# Reading a Helical Binder's Interface on a Bacterial Response Regulator

The target is a two-component response regulator from Cytophaga, shown here as a sequence that may be only one domain of the protein.

Target sequence: MTVTKLNQIFLIDDDEAVNFINKIILTKTACANEIIVLQSAHRALDILSQNAQIDPDRPELIFLDINMPGMDGWEFLEKYAQLPQNYITNIKVIMLTTSVNPEHRKRAEQYKEVAGFRVKPLSMKMASEIMESYF

Starting binder, 63 residues: MSEEERRAREIVREEGGRDPEFAELAVMIWNAVDSDPDEGEVLEQALRKLRRILAALEARRRQ

Backbone model:
């Protein structure tokens, strides 16, 4: 079966070390043409808001961390859900976090915009599983 | 040259432009995850090393 190759993946995480490793893992998995690293949830939301109004240039997959300074992952989801539904309905959001708190997984399940919840680290096996499950 | 190899060389070039230690680490991570189905432990070790490198670079900038 041919592996789908996405156009854009967003990595939303304030941790430079995690972003460095995740970009390498995703590049080696060869699952996307472009991997956009965003160290700020606010910056990511600004980009998505602009794209929703101008042109349907959008990521097909977002990896979203919970614990970020300023706007955290939950606050991001609240504002993300207010974006035009035609723009966001086909974007897969995977929460990717260090949290093993089962209440965080339960909370994530309450957001219809969230396709999945995974605990770091992002491995090649995990990336392949995500591609098979959602694409 | 495969597209995957070209992408790998682009990452190494980009990270080497920041600091040569990042290029070395990118190669190390790239090769390490090829060989071991127990990627989690390898990735955790890589993360610890990367954090030490980042801390050292930050300390030099503040001197």
């Amino acid at each position: 079966m041919t592996v789908t190759k996405l156009n854009q993946i967003f990595l939303i995480d304030d941790d430079e070390a995690v972003n460095f490793i995740n970009k390498i893992i995703l590049t080696k998995t060869a699952c996307a043409n472009e991997i956009i690293v965003l160290q700020s949830a606010h910056r990511a939301l600004d980009i998505l808001s602009q794209n929703a109004q101008i042109d349907p240039d959008r990521p097909e997959l977002i990896f979203l961390d919970i614990n970020m300074p300023g706007m955290d992952g939950w606050e991001f989801l609240e504002k993300y859900a207010q974006l035009p539904q035609n723009y966001i309905t086909n974007i897969k959001v995977i929460m990717l976090t260090t949290s093993v708190n089962p209440e965080h997984r339960k909370r994530a399940e309450q957001y219809k915009e969230v396709a999945g919840f995974r605990v770091k680290p992002l491995s090649m096996k995990m990336a392949s599983e995500i591609m098979e499950s959602y694409f | 040259m495969s597209e995957e190899e070209r992408r790998a060389r682009e990452i190494v070039r980009e990270e080497g432009g920041r600091d040569p230690e990042f290029a070395e680490l990118a190669v190390m991570i790239w090769n390490a995850v090829d060989s071991d189905p127990d990627e989690g432990e390898v990735l955790e070790q890589a993360l610890r090393k990367l954090r030490r490198i980042l801390a050292a670079l930050e300390a030099r900038r503040r001197q």

No binding was measured for anything described here; the structures and the effects of every mutation are computed predictions.

## 1. Alanine 26 to glycine

Ala26 sat in the binder's second helix, where it made only light contact with the target's Phe20 and Ile24. This mutation took away its one methyl group.

The mutant was likely on par with the working design, according to the prediction, so the working design stayed as it was.

Gly26 kept the same faint contact. Around it, the binder's Leu50 picked up packing on the target's Ile21, while Glu14 lost a salt bridge with Lys23, Leu25 lost its packing on Phe20 and Ile29 its packing on Ile24. A methyl group that touched so little probably had little to give up.

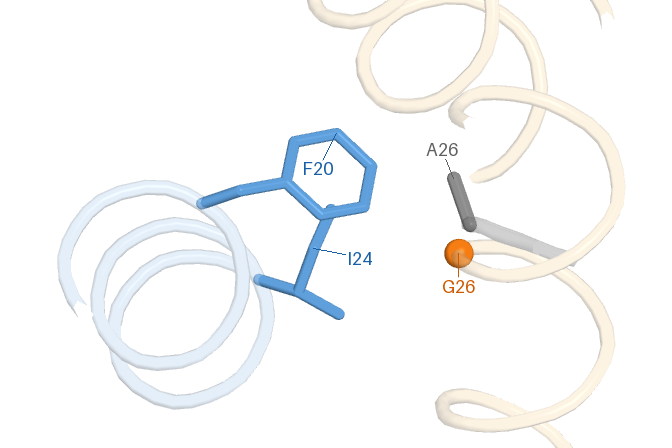
Alanine 26 to glycine, with the old side chain in gray, the new one in orange and the target's Phe20 and Ile24 in blue. The close-ups each come from a single predicted structure, whose polar contacts are dashed; the description keeps to bonds found in a majority of the models.

## 2. Alanine 26 to proline

The same binder position, still alanine in the working design and still lightly touching Phe20 and Ile24 of the target, was changed to proline.

Predicted affinity went down, a plain loss, and the mutation was not kept.

The model offered no trustworthy placement for Pro26, so its contacts can't be described. Proline has no backbone N-H to give to a helix's hydrogen bonding, and a disturbed second helix is the likely reason.

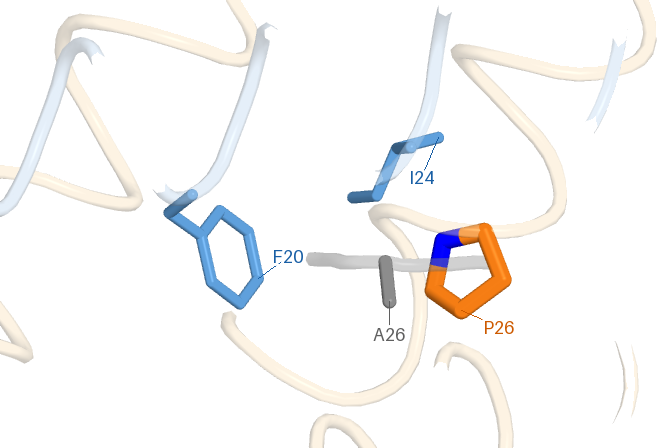
Alanine 26 to proline, laid onto the earlier design's pose, near the target's Phe20 and Ile24.

## 3. Glutamate 15 to tryptophan

Glu15, on the binder's first helix, lay against the target's Phe20. The mutation replaced an acidic side chain with a large aromatic one.

In the prediction, this mutant behaved as a binder equivalent to the working design, which was left unchanged.

Trp15 packed on both Glu16 and Phe20 of the target. Elsewhere, the binder's Arg7 gained a side-chain hydrogen bond to the backbone of Ala32 and Leu50 gained packing on Ile21, but Leu25 came away from Phe20. The added aromatic contact may simply have been offset by that loss.

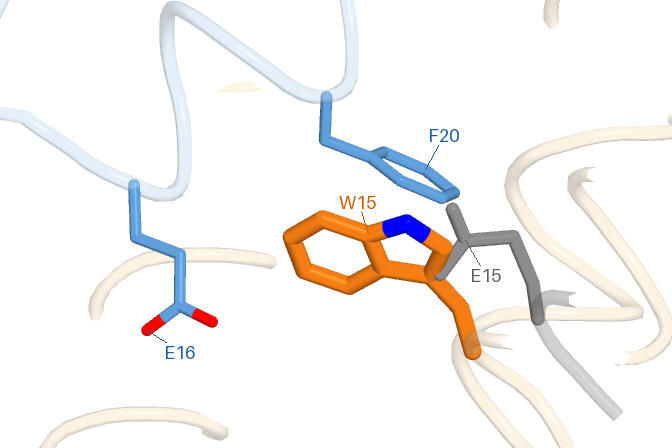
Glutamate 15 to tryptophan, beside the target's Glu16 and Phe20.

## 4. Phenylalanine 22 to histidine, with leucine 54 to lysine

Two binder residues changed together. Phe22, in the second helix, packed on the target's Phe20. Leu54, in the third helix, packed on Glu16 and Ala17.

Predicted affinity was plainly diminished versus the working design, and neither mutation was carried forward.

Neither new side chain was placed with confidence. Both mutations exchanged a greasy residue for a more polar one, which probably weakened nonpolar packing, but this pair alone can't show how much each contributed.

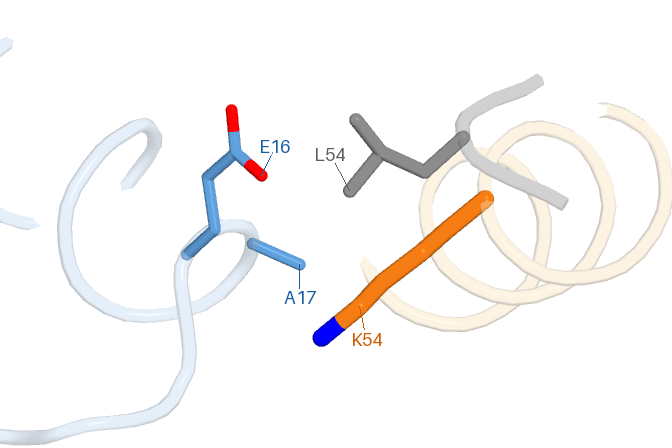
Leucine 54 to lysine, one of the two mutations, near the target's Glu16 and Ala17.

## 5. Glutamate 14 to tryptophan

Glu14, on the binder's first helix, formed a salt bridge with the target's Lys23. Tryptophan can't form one.

Binding to the target probably persisted unchanged, by prediction, and the working design kept its glutamate.

Trp14 packed on Lys23 and Val37 instead, and the binder's Ala26 now packed on Phe20. The likely reading is that broad contact with the lysine and valine made up for the lost charge pair.

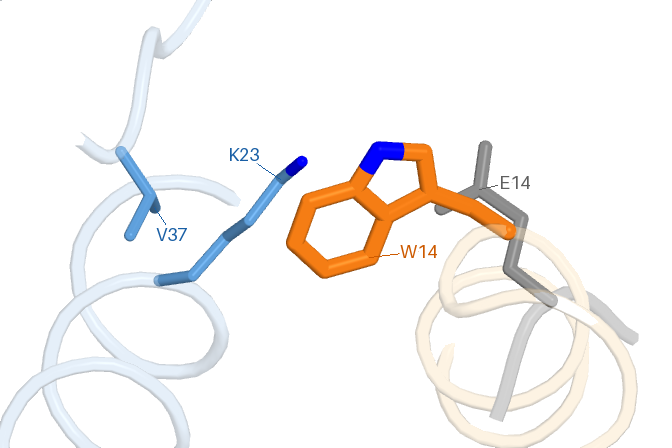
Glutamate 14 to tryptophan, beside the target's Lys23 and Val37.

## 6. Glutamate 15 to aspartate

This mutation returned to Glu15 of the binder, which packed on the target's Phe20, and shortened the side chain while keeping its negative charge.

With aspartate in place, binding to the target appeared unaffected in the prediction. The working design stood.

Asp15 formed a salt bridge with the target's Lys23, while the neighboring Glu14 lost its own to the same lysine. The binder's Val12 also came to pack on Phe20. One acid seems to have taken over from the other, leaving the balance of charge much as before.

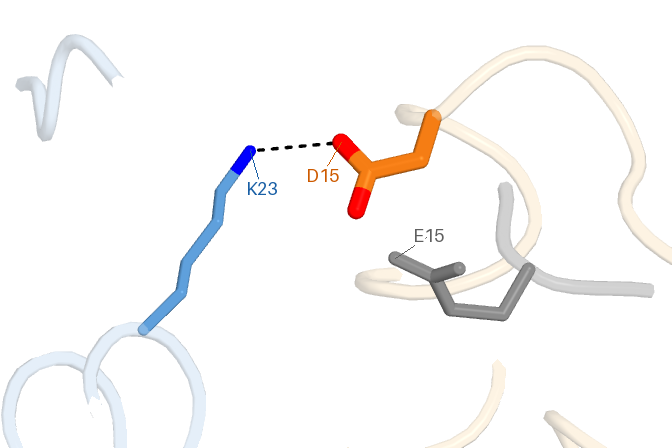
Glutamate 15 to aspartate, with the old binder laid onto the new pose, near the target's Lys23.

## 7. Aspartate 34 to isoleucine, with leucine 54 to phenylalanine

Asp34, in a binder loop, both packed on the target's Lys28 and formed a salt bridge with it. Leu54 packed on Glu16 and Ala17. Here the first lost its charge and the second became a larger aromatic.

The double mutant was likely a much looser binder than the working design, and both mutations were dropped.

Neither replacement had a reliable modelled position. Isoleucine can't pair with a lysine's charge, and phenylalanine may have been too bulky for leucine's place; either could have contributed, and the pair doesn't separate them.

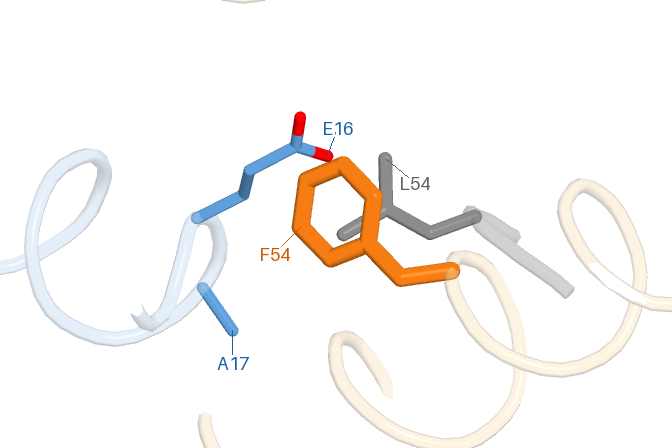
Leucine 54 to phenylalanine, one of the two mutations, near the target's Glu16 and Ala17.

## 8. Alanine 26 to aspartate

Ala26 of the binder, with its light touch on the target's Phe20 and Ile24, was replaced this time by a charged residue.

Predicted affinity went down by a large margin, and alanine stayed.

Asp26 could not be placed with confidence. A likely cause is its negative charge, which finds no partner in the nonpolar side chains of Phe20 and Ile24.

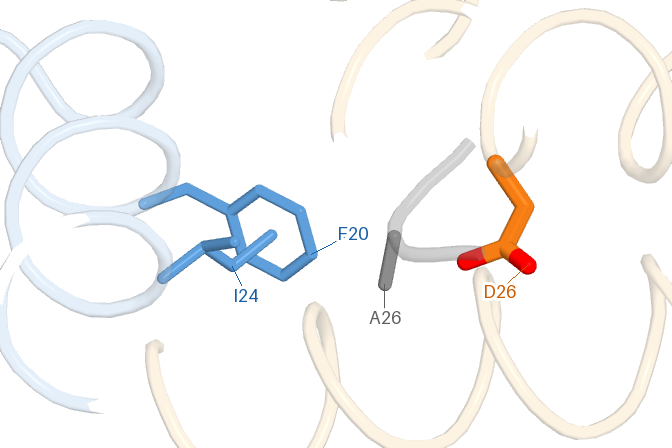
Alanine 26 to aspartate, near the target's Phe20 and Ile24.

## 9. Glutamate 15 to methionine, with isoleucine 29 to tyrosine

Glu15 packed on the target's Phe20 from the binder's first helix, and Ile29 packed on Phe20 and Ile24 from the second. Both changed at once.

The mutant behaved as a badly compromised binder in the prediction, and the working design kept both original residues.

The model gave no dependable view of either new side chain. Tyrosine is larger than isoleucine and carries a polar hydroxyl, so it may have fitted poorly among nonpolar neighbors, but methionine's share remains unknown.

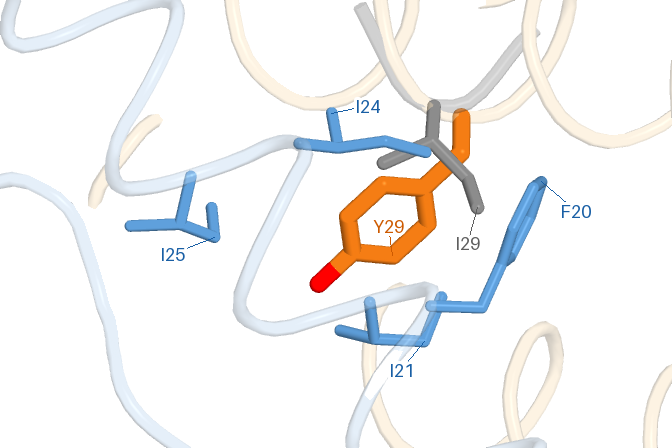
Isoleucine 29 to tyrosine, one of the two mutations, near the target's Phe20, Ile21, Ile24 and Ile25.

## 10. Leucine 54 to lysine

This mutation had appeared earlier beside a change at Phe22. Here it stood alone, replacing the binder leucine that packed on the target's Glu16 and Ala17.

Predicted affinity was again plainly diminished versus the working design, so leucine remained.

Lys54 had no confident placement. Lysine might have been expected to suit the acidic Glu16, yet losing leucine's nonpolar packing probably cost more. The result also shows that this mutation was enough for a predicted loss without any change at Phe22.

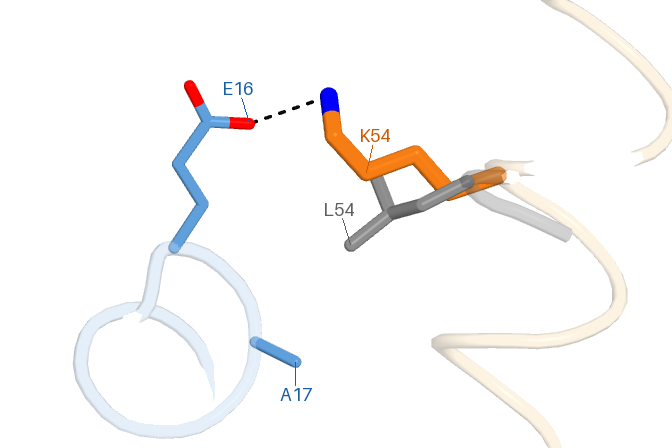
Leucine 54 to lysine on its own, near the target's Glu16 and Ala17.

## 11. Glutamate 4 to lysine

Glu4, near the start of the binder's first helix, only grazed the target's Lys28. The mutation reversed its charge.

Binding probably persisted unchanged, by prediction, and the working design was not altered.

Lys4 grazed Lys28 just as lightly, and the binder's Ala26 gained packing on Phe20. Two lysines would repel at close range, but so slight a contact probably left little for the charge to act on.

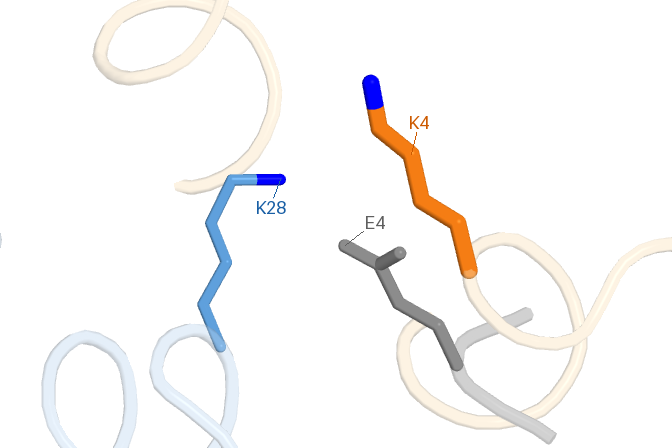
Glutamate 4 to lysine, with the old binder laid onto the new pose, near the target's Lys28.

## 12. Aspartate 19 to tyrosine, with alanine 46 to tyrosine

Asp19, in the loop after the binder's first helix, had no lasting contact with the target. Ala46, in the third helix, barely reached Ile21. Both became tyrosine.

With the two tyrosines in place, binding to the target appeared plainly enhanced in the prediction. Both mutations were carried forward into the working design.

Tyr19 packed on the target's Glu16 and formed a hydrogen bond with it, while Tyr46 still barely reached Ile21. Ala26 gained packing on Phe20 and Leu25 lost its own. Replacing an acid near Glu16 with a tyrosine that can hydrogen-bond to it probably helped, though the two mutations were never tested apart.

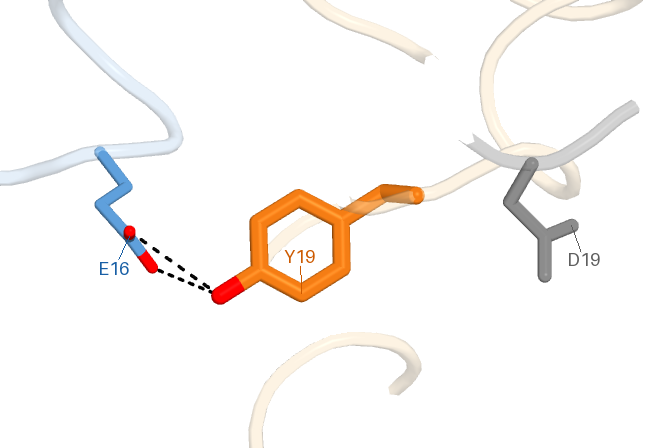
Aspartate 19 to tyrosine, one of the two mutations, beside the target's Glu16.

## 13. Isoleucine 11 to aspartate, with tryptophan 30 to tyrosine

In the new working design, Ile11 of the binder packed on the target's Lys23, Ile24 and Thr27. Trp30 packed on Ile24, Thr27 and Lys28, and its backbone hydrogen-bonded to Lys28.

The double mutant was likely on par with the working design, by prediction, and neither mutation was adopted.

Asp11 held no steady contact. Tyr30 kept its packing on Ile24 and Lys28 and the backbone hydrogen bond, but not the packing on Thr27. Glu14's salt bridge with Lys23 and Val33's packing on Lys28 also disappeared. With so much lost, the contacts don't explain why the prediction held level.

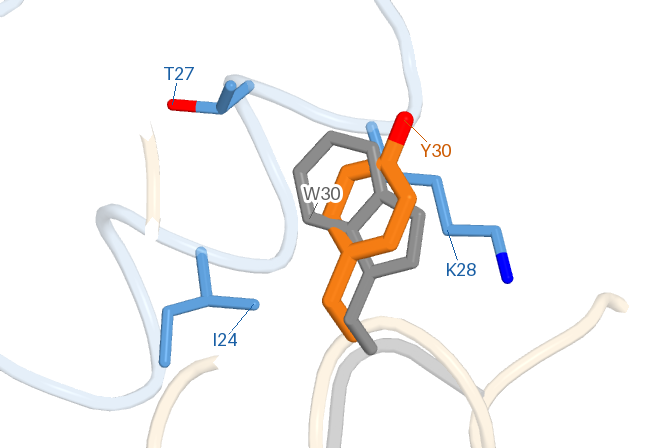
Tryptophan 30 to tyrosine, one of the two mutations, beside the target's Ile24, Thr27 and Lys28.

## 14. Alanine 8 to lysine

Ala8, on the binder's first helix, had no steady contact with the target. The mutation gave it a long, positively charged side chain.

Predicted affinity went up, a plain gain, and Lys8 joined the working design.

Lys8 itself made no steady contact either. The changes lay around it: Glu4 formed a salt bridge with the target's Lys28, and Arg7 packed on Ala30 and made a side-chain hydrogen bond to the backbone of Lys28. Ala26's packing on Phe20 and Trp30's backbone hydrogen bond were lost. Any benefit was probably indirect, and the contacts don't show how Lys8 produced it.

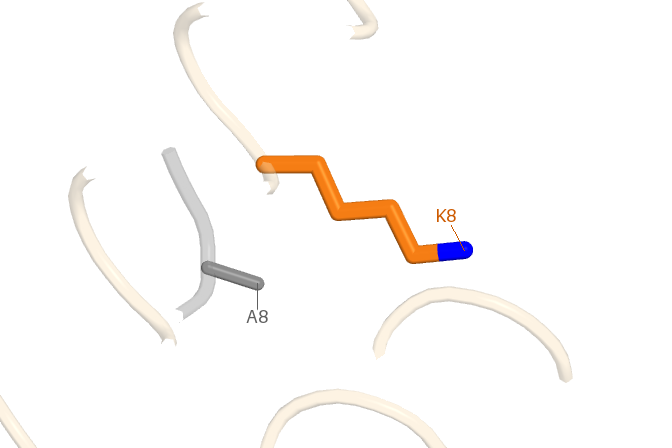
Alanine 8 to lysine, with no target residue close enough to be drawn.

## 15. Leucine 50 to alanine

Leu50, in the binder's third helix, packed on the target's Ala17 and Phe20. The mutation trimmed it to a much smaller nonpolar side chain.

In the prediction, this mutant behaved as a plainly improved binder, and Ala50 was carried forward.

Ala50 still packed on Ala17 and Phe20. Tyr19's hydrogen bond and packing with Glu16 were present in this model, as was Ala26's packing on Phe20. The smaller side chain may have let the surrounding contacts settle better.

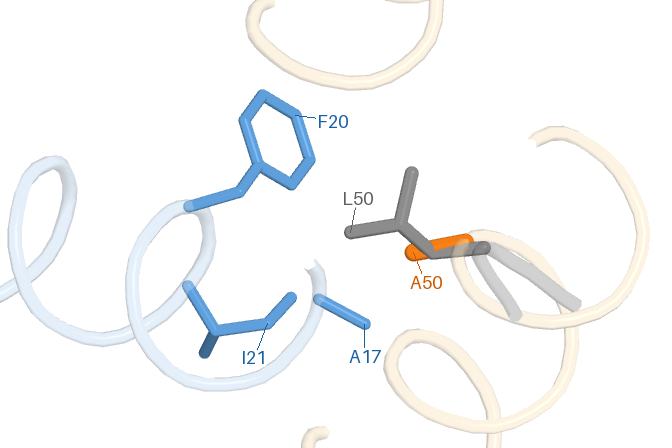
Leucine 50 to alanine, beside the target's Ala17, Phe20 and Ile21.

## 16. Tyrosine 19 to proline, with leucine 54 to methionine

Tyr19 of the working design packed on the target's Glu16 and hydrogen-bonded to it. Leu54 packed on Glu16 and Ala17. Both were replaced.

Predicted affinity was greatly diminished versus the working design, which kept its tyrosine and leucine.

Pro19 had no steady contact with the target, whereas Met54 still packed on Glu16 and Ala17. Ala50 also lost its packing on Phe20. Proline's side chain can't hydrogen-bond to Glu16, which may account for part of the drop, but the two mutations weren't separated.

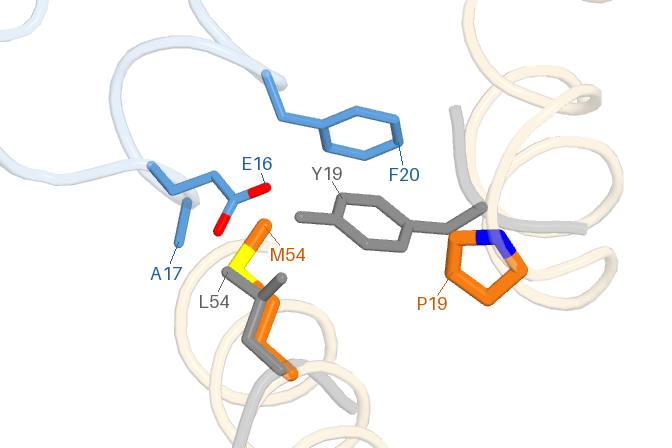
Tyrosine 19 to proline and leucine 54 to methionine, near the target's Glu16, Ala17 and Phe20.

## 17. Arginine 51 to lysine

Arg51, in the binder's third helix, formed a salt bridge with the target's Asp15. Lysine keeps the positive charge on a different side chain.

Binding to the target probably persisted unchanged, by prediction, and arginine stayed.

Lys51 kept the salt bridge and also packed on Ala17. The shared positive charge is the likely reason the exchange was tolerated.

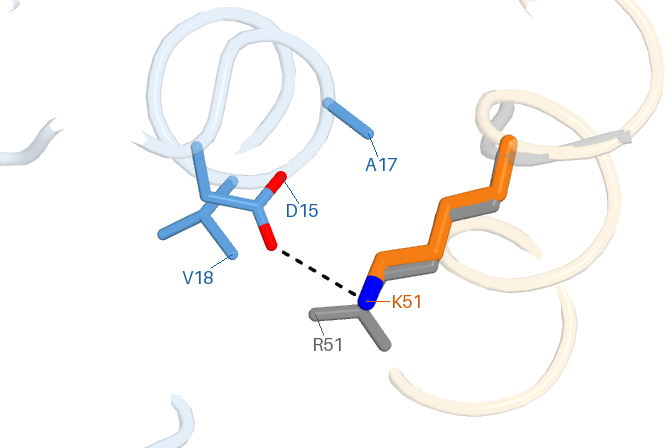
Arginine 51 to lysine, beside the target's Asp15, Ala17 and Val18.

## 18. Phenylalanine 22 to leucine

Phe22, in the binder's second helix, packed on the target's Phe20. The mutation kept the side chain nonpolar but removed its aromatic ring.

With leucine in place, binding to the target appeared plainly diminished in the prediction, and phenylalanine was retained.

Leu22 still packed on Phe20, but Tyr19 lost both its contacts with Glu16, and Ala26 no longer packed on Phe20. Leucine can't offer the ring-to-ring contact available to phenylalanine, which probably mattered here.

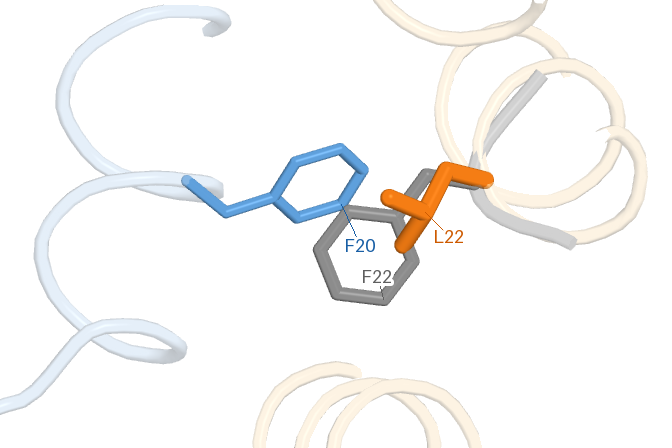
Phenylalanine 22 to leucine, beside the target's Phe20.

## 19. Phenylalanine 22 to leucine, with leucine 54 to isoleucine

The mutation at Phe22 returned, joined by a change at Leu54, which packed on the target's Glu16 and Ala17. Isoleucine is a nonpolar residue of the same size as leucine, but branched differently.

The double mutant was likely a plainly looser binder than the working design, and neither mutation was kept.

Leu22 still packed on Phe20, and Ile54 on Glu16 and Ala17. Arg51 gained packing on Ala17, but Tyr19 again lost its contacts with Glu16, and the binder's Glu58 came near that same acid, where like charges repel. Losing the ring at position 22 probably accounts for some of the drop, since that mutation alone was also predicted to weaken binding; Ile54's effect is unresolved.

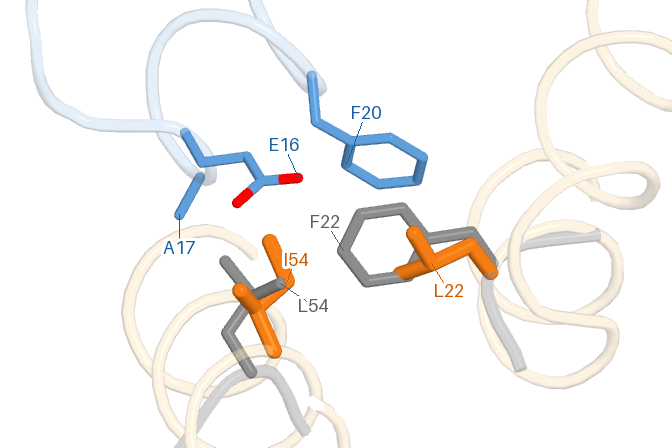
Phenylalanine 22 to leucine and leucine 54 to isoleucine, near the target's Glu16, Ala17 and Phe20.

## The best design

The best design overall was the one reached with leucine 50 to alanine. It carries Lys8, Tyr19, Tyr46 and Ala50, and its predicted affinity is far better than the starting binder's.

Final binder: MSEEERRKREIVREEGGRYPEFAELAVMIWNAVDSDPDEGEVLEQYLRKARRILAALEARRRQ

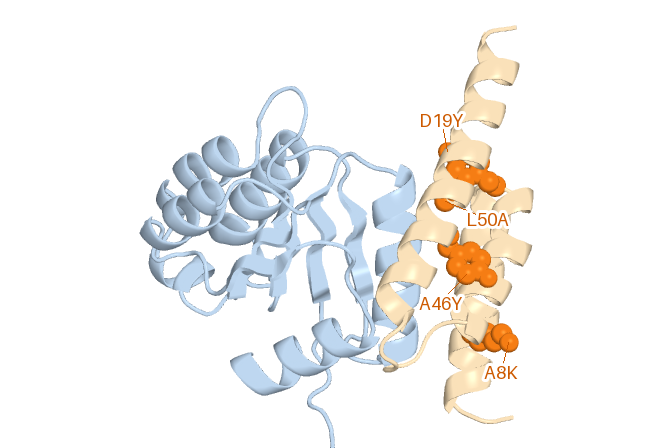
The whole final complex, with the target in pale blue, the binder in pale orange and the side chains that differ from the start as orange spheres.

## What this target wants from a binder

The predictions favor a nonpolar surface gathered around the target's Phe20, with charged and polar contacts at its edges. Position 22 is best kept as phenylalanine: leucine alone was predicted to be worse. Position 26 needs to be small and compatible with a helix. Glycine matched alanine, while proline and especially aspartate did not. At position 50, alanine was favored over leucine, so more bulk is not always better.

Leucine suits position 54, against Glu16 and Ala17. Lysine there was predicted to weaken binding by itself; phenylalanine, methionine and isoleucine appeared only in weaker double mutants, so their own effects remain open. Isoleucine at position 29 also looks worth keeping, with the same doubt about tyrosine.

Around the rim, a positive charge at position 51 suits Asp15, and either arginine or lysine will do. Tyrosine at position 19 can engage Glu16, though its value was never isolated. Lysine at position 8 was favored without touching the target. Positions 14 and 15 are more forgiving: tryptophan was tolerated at each, and aspartate at 15.

The things to avoid are a charge facing Phe20 and Ile24 from position 26, proline within the second helix, and the loss of the aromatic ring at position 22. Leu43 and Leu47 also pack on the target in the final model, but neither was varied, so their importance remains an expectation.